# Recognition of the antitoxin HigA by a minibinder

The target is HigA, an HTH-type transcriptional regulator and antitoxin from Bacteroidota. The site spans several helices and loops, mixing hydrophobic patches with charges of both signs. The 63-residue minibinder meets it with two strands, nearby loops and two helices.

Target sequence: MSDNQKWYLLINGAEYDQAAKRYEEVKRAPKGTLEHREKLLLAHLISYYENKTISLPELDPIELIKIRMDEMGMKPADLAKLYGNKGNISKVLNYHRSLSIDMIRLFSEKLRIPAELLIKDYPLKSETE

Starting binder sequence: GVYLNKKGRLIADDNATIEEIEDLLLYAKALYKRLKAEGDPKAEQVKESIKEGEELLEEKKAQ

In silico complex, binder last:
Amino acid sequence: MSDNQKWYLLINGAEYDQAAKRYEEVKRAPKGTLEHREKLLLAHLISYYENKTISLPELDPIELIKIRMDEMGMKPADLAKLYGNKGNISKVLNYHRSLSIDMIRLFSEKLRIPAELLIKDYPLKSETE
Amino acid sequence: GVYLNKKGRLIADDNATIEEIEDLLLYAKALYKRLKAEGDPKAEQVKESIKEGEELLEEKKAQ
Repeated sequence: MSDNQKWYLLINGAEYDQAAKRYEEVKRAPKGTLEHREKLLLAHLISYYENKTISLPELDPIELIKIRMDEMGMKPADLAKLYGNKGNISKVLNYHRSLSIDMIRLFSEKLRIPAELLIKDYPLKSETE
Repeated sequence: GVYLNKKGRLIADDNATIEEIEDLLLYAKALYKRLKAEGDPKAEQVKESIKEGEELLEEKKAQ
């Protein structure tokens, strides 16, 4: 075996792109191989660079709720039955009213969404009430 | 852990838990829906990452 790829901390986009490409090549390498160890190192290097330079968009709670509703085959009426107030559910899902603490608790439990993702602030559509 | 990088690719180590993978999939599916609605070409990479995350989840549950 001649030489392994030598990796250092990533300092620019070109090095990052190279590391990301190599990660894709080795990400399924079996445990116990040098390629698997390389994958683990690359995961660390990529994560460090991204924490310094990249912020993926935070999705608002309503987007997450709608994903879980689709996965579970639930419609707004089903949530309204659970919560007990049909008008509020419709307004919340359409960004006309914010989530209440009671809704956050119910949706976190019933839709299996971490509550910290539901407490995030987000803009509403109507500002002239 | 497990996350998506800025190009929408899934990055995972051996210590990713079932809960972490499930949370990542929730985020990735919501991101896919937003990117697809916007016509952003990264939607296709995120779709592939969702498939990879589901496979990883199934591996973890089989252990």

All structures and changes in binding described here are computed from modelled interfaces, and none is measured. Each mutant is made from the best design so far and compared with it, and its mutations carry forward only if it ranks higher. Residues belong to the binder unless marked as the target's or HigA's.

## The first helix and its surroundings

K29A is predicted to weaken binding relative to the starting design. K29, on the first helix, lies against target I67 and forms a salt bridge with target E71. Alanine has neither the reach nor the charge for this, a likely explanation, although the mutant cannot be placed reliably on HigA.

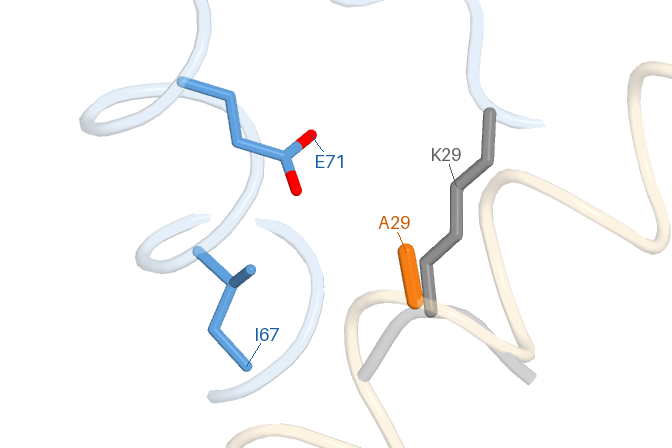
K29A beside target I67 and E71, with the old side chain in gray, the new one in orange and target residues in blue. Here and below, any dashes link polar atoms that lie close in one sampled model; the description keeps to bonds found in a majority of the models.

K29Q also ranks lower, and its binding geometry is uncertain. Glutamine is longer than alanine and can form hydrogen bonds, but a neutral amide appears to be a poor substitute for a positive charge near target E71.

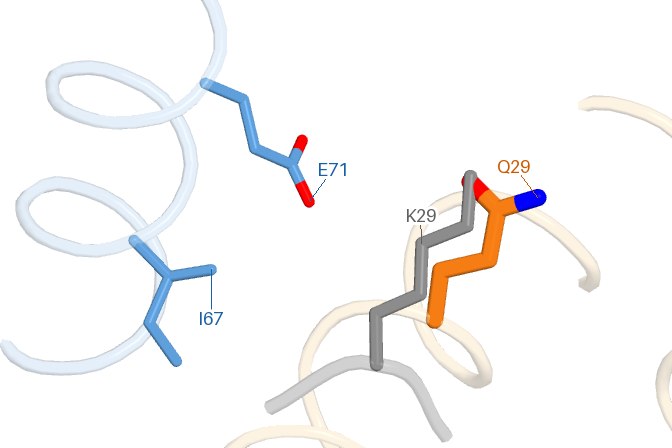
K29Q with target I67 and E71.

With R34E, predicted affinity decreases. R34, farther along the helix, rests on target L59 and pairs with target E63. No dependable pose emerges for the mutant, but glutamate would presumably turn that attraction into repulsion.

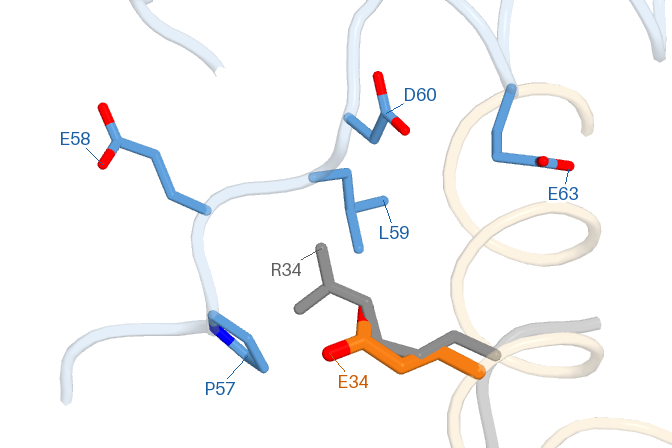
R34E near target P57, E58, L59, D60 and E63.

L26D/L31V is expected to be a far weaker binder. L26 nestles among target L64, I67, R68 and I113, whereas L31 only grazes target P57 and L59. Burying a carboxylate in a largely hydrophobic patch is the likelier cause, but the mutant's placement is unresolved and the two mutations are not separated.

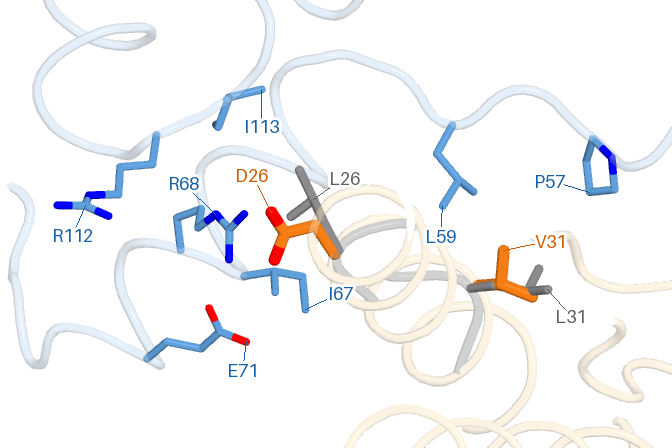
L26D/L31V laid onto the earlier design's pose, with target P57, L59, I67, R68 and I113.

L4E/Y27N leaves predicted affinity about the same. L4, on the first strand, brushes target L56, and glutamate finds no lasting partner. Y27 lies on target L59 and hydrogen-bonds to the backbone of target P57, while asparagine retains only a faint touch on that leucine. The salt bridge from K7 to target D17 also disappears. The contacts do not explain why these losses cost so little.

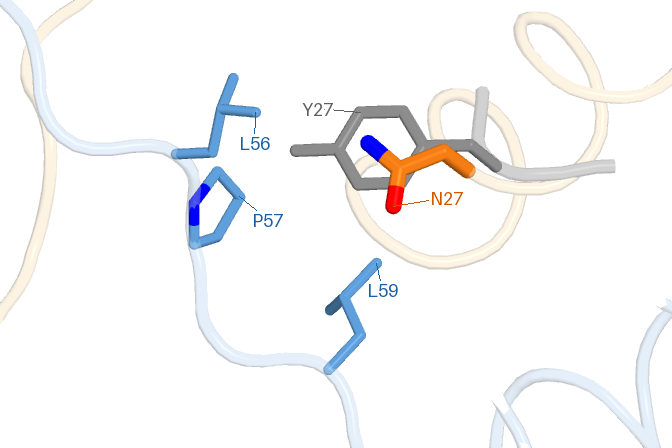
Y27N with target L56, P57 and L59.

K29M is predicted to weaken binding, and its pose is unreliable. Methionine could mimic the hydrocarbon stem of lysine against target I67 but cannot pair with target E71. Together with the alanine and glutamine mutants, this suggests that the charge matters.

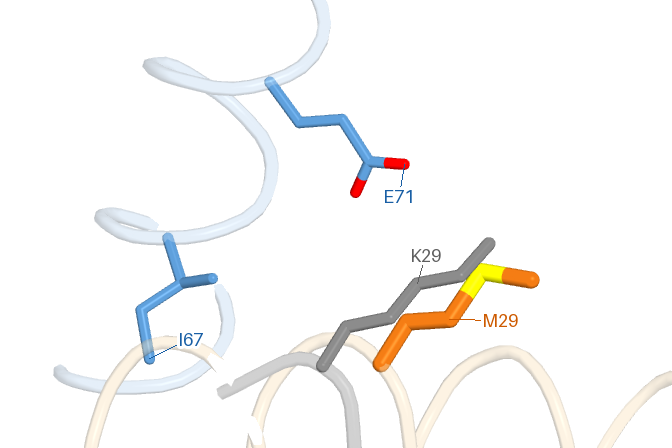
K29M beside target I67 and E71.

R34P ranks lower. Proline cannot reproduce the arginine's salt bridge to target E63 and, lacking a backbone NH, may also distort the helix. Without a trustworthy model of the complex, both explanations remain open.

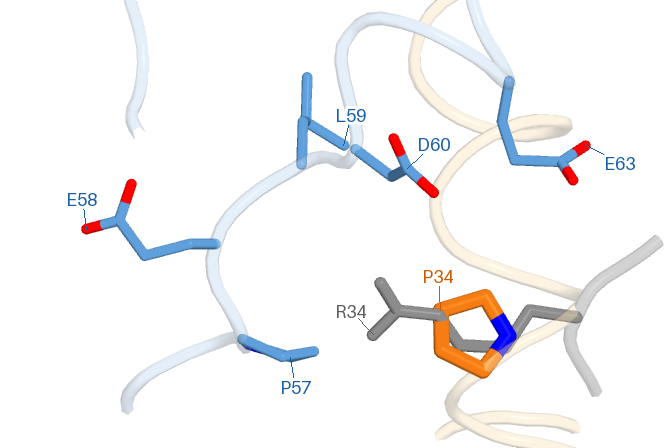
R34P with target P57, E58, L59, D60 and E63.

L26K/E52K ranks about level with the starting design, which remains the best design so far. The binder, however, adopts a different pose. K26 makes no persistent contact, unlike the leucine it replaces. On the second helix, E52 originally pairs with target K27 near the like charge of target E24, whereas K52 hydrogen-bonds to the backbone of target E50 and T53. The tie therefore does not show that the original hydrophobic patch accepts lysine.

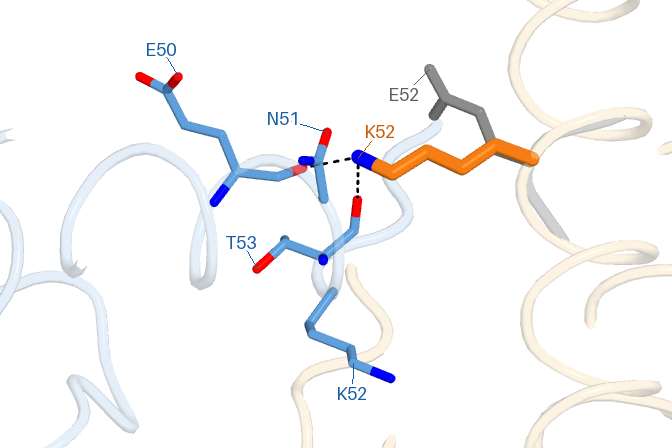
E52K with the old binder laid onto the new pose, near target E50, N51, K52 and T53.

## The strands and the charged contacts

Y3F/A12Y is predicted to strengthen binding and becomes the best design so far. On the first strand, Y3 contacts and hydrogen-bonds to target S47 and E50, while F3, lacking the hydroxyl, sits against target I46 and S47. On the second, Y12 keeps alanine's backbone hydrogen bond to target Y23 and adds packing against target K27 and K39.

Elsewhere, L4 settles against target L56, D14 meets target L40, and L10 gains a backbone hydrogen bond to target K27. A closer fit along both strands may explain the gain, which cannot be assigned to either mutation alone.

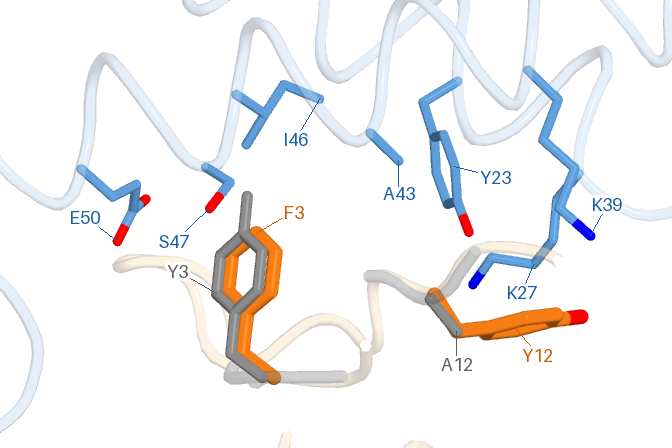
Y3F/A12Y with target Y23, K27, K39, I46, S47 and E50.

Predicted affinity increases again with E22D, which is carried forward. E22, on the first helix, scarcely reaches target R68, but aspartate forms salt bridges with HigA's R68 and R112. The shorter side chain seems to place the same charge better, outweighing the loss of L31 packing against target L59.

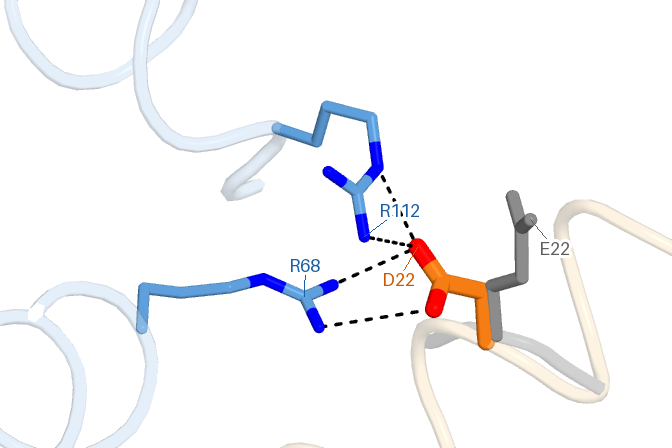
E22D with target R68 and R112.

D14I/K29G ranks far lower. The loop residue D14 hydrogen-bonds to target H36 and leans on target L40, and an isoleucine side chain cannot make that bond. Glycine removes the side chain that engages target I67 and E71, and tends to destabilize helices. Either mutation could contribute, and the mutant has no well-defined pose.

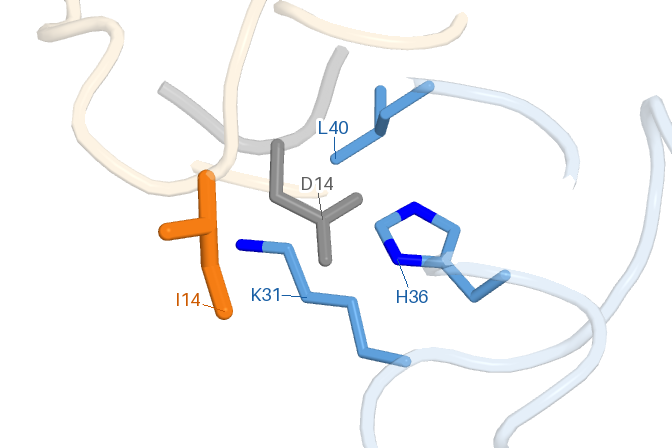
D14I near target K31, H36 and L40.

R34K/E52D is predicted to weaken binding greatly, despite conserving both charges. D52 keeps the salt bridges that E52 now makes with target K27 and R28, though it loses the packing against that lysine. K34 holds neither target L59 nor target E63 steadily. Arginine's reach and broad guanidinium group may be needed here, although a cost from E52D cannot be excluded.

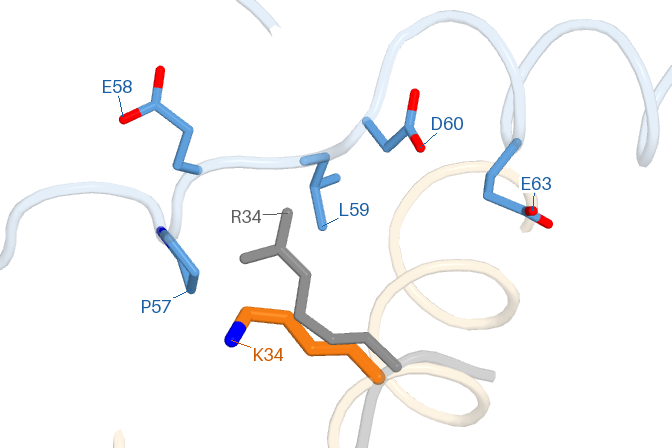
R34K beside target P57, E58, L59, D60 and E63.

## The loop between the strands and the second strand

K7Y is expected to be a stronger binder and becomes the best design so far. Lysine's salt bridge to target D17 gives way to a hydrogen bond with the same residue, and the new ring lies against target Y16. Neighbouring K6 gains a backbone hydrogen bond to target Y16. Tyrosine probably suits this spot because it adds aromatic packing while keeping a polar contact.

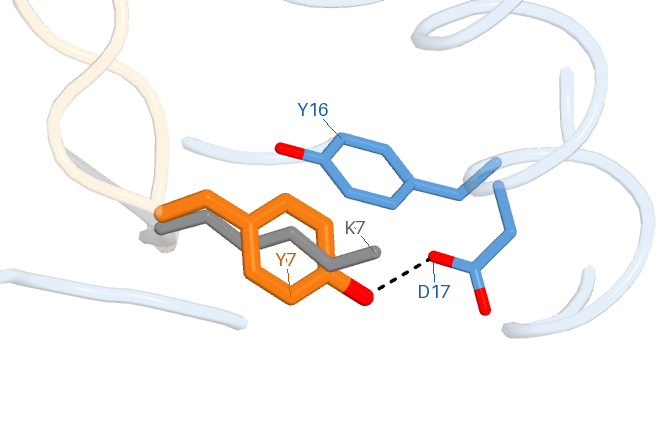
K7Y with target Y16 and D17.

Y12T/D13K makes little difference to predicted affinity. Threonine preserves the backbone bond to target Y23 but gives up the packing against target K27 and K39. D13 only skims target L40 and H44, whereas K13 hydrogen-bonds to target S47. That bond may offset some losses, which include the hydrogen bonds from L10 to target K27 and from D14 to target H36, and E52 packing against target K27.

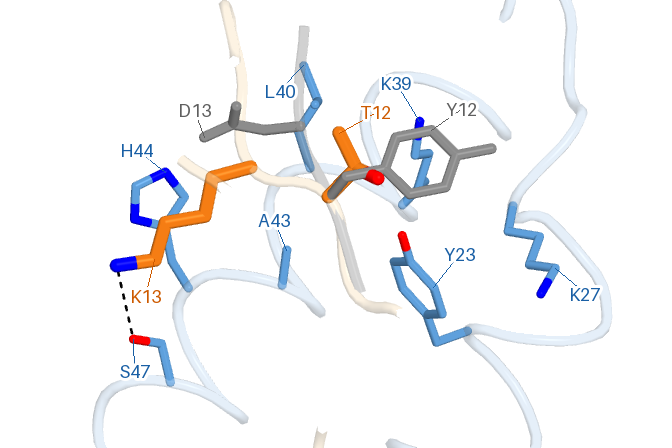
Y12T/D13K with target Y23, K27, K39, L40, H44 and S47.

I11Y ranks about the same, so isoleucine stays. I11 already covers target Y23 and A43. Tyrosine extends to target I46 and S47 as well, while E52 loses its packing against target K27. The wider footprint apparently brings no net benefit.

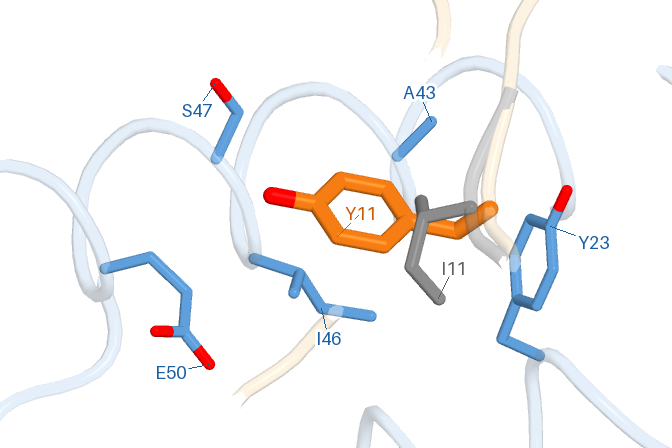
I11Y among target Y23, A43, I46, S47 and E50.

## Around HigA's arginines and lysines

With D23W, predicted affinity decreases. Both side chains lie against target P114, so the large indole gains no new partner. Meanwhile K6 loses its backbone bond to target Y16, and A30 its packing against target E63. Extra bulk on the first helix may shift the binder enough to loosen distant contacts.

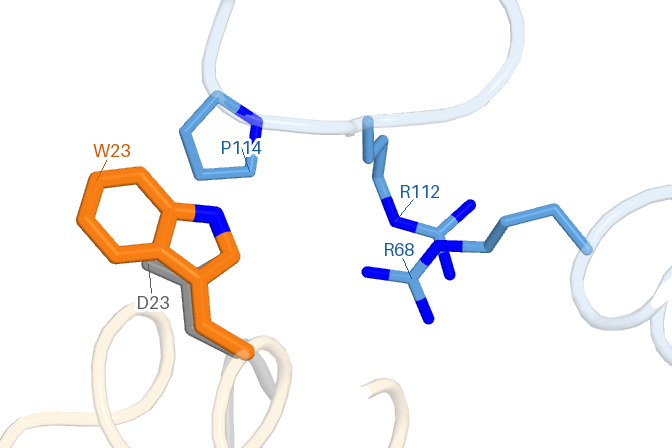
D23W near target R68, R112 and P114.

Y12E leaves predicted binding essentially unchanged and is not retained. The backbone bond to target Y23 persists, and ring packing is exchanged for salt bridges from E12 and D14 to target K39. These plausibly balance the loss of the L10 backbone bond to target K27, and of E52's packing there and its salt bridge to target R28.

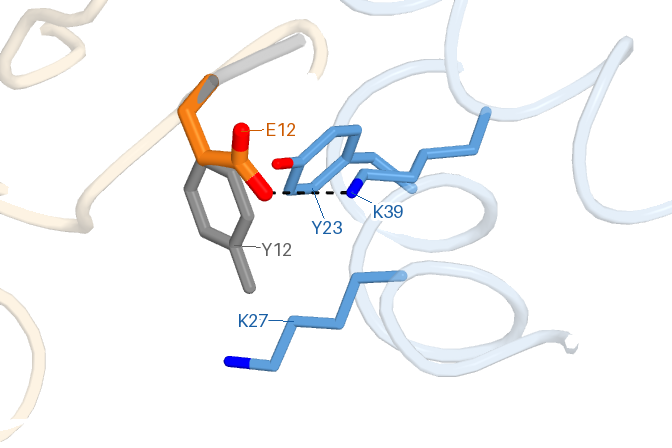
Y12E with target Y23, K27 and K39.

D22E, which restores the starting residue, ranks lower. Aspartate pairs with HigA's R68 and R112, but glutamate bridges only to the latter. This agrees with the forward mutation and supports the idea that placement of the carboxylate matters.

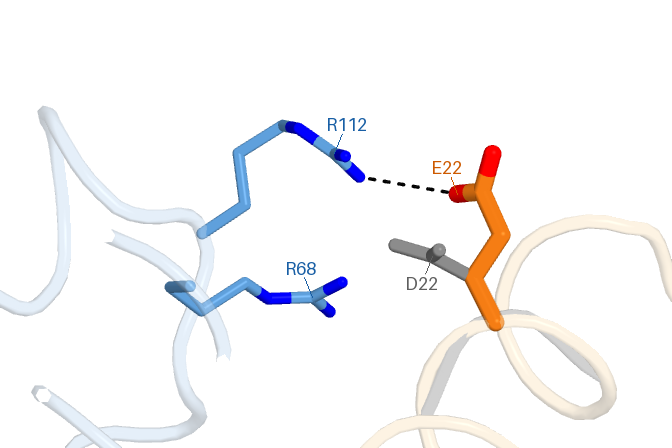
D22E beside target R68 and R112.

## The interface as a whole

The best design overall carries Y3F/K7Y/A12Y/E22D. It is expected to be a far stronger binder than the starting design, and its interface is modelled with confidence.

Final binder sequence: GVFLNKYGRLIYDDNATIEEIDDLLLYAKALYKRLKAEGDPKAEQVKESIKEGEELLEEKKAQ

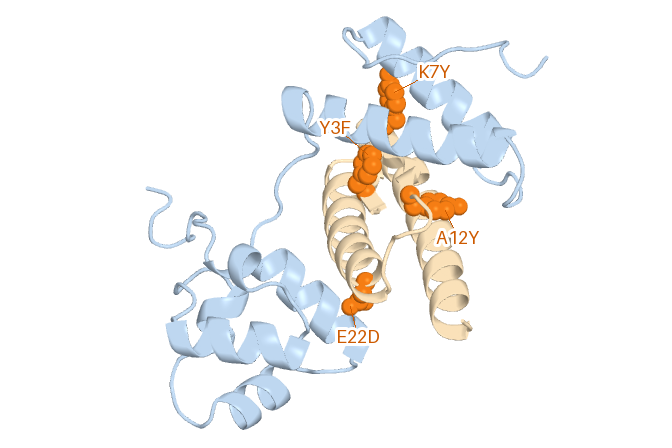
The final complex, with HigA in pale blue, the binder in pale orange and the side chains that differ from the start as orange spheres.

On the first helix, the predictions favor a hydrophobic centre flanked by well-placed charges. In this pose that means leucine at 26 against target L64, I67 and I113, a short acid at 22 for target R68 and R112, lysine at 29 for target E71, and arginine at 34 for target E63.

Along the strands and their loop, they favor tyrosine at 7 beside target Y16 and D17, and phenylalanine at 3, tested together with tyrosine at 12. Position 12 can vary, with every residue tried there keeping the backbone bond to target Y23, and position 11 accepts isoleucine or tyrosine.

The predictions argue against neutral residues at 29, glutamate or proline at 34, tryptophan at 23 and, on the evidence of a double mutant, an acid at 26. Even swaps that preserve charge call for care, since HigA's charged patches appear sensitive to side-chain length and shape.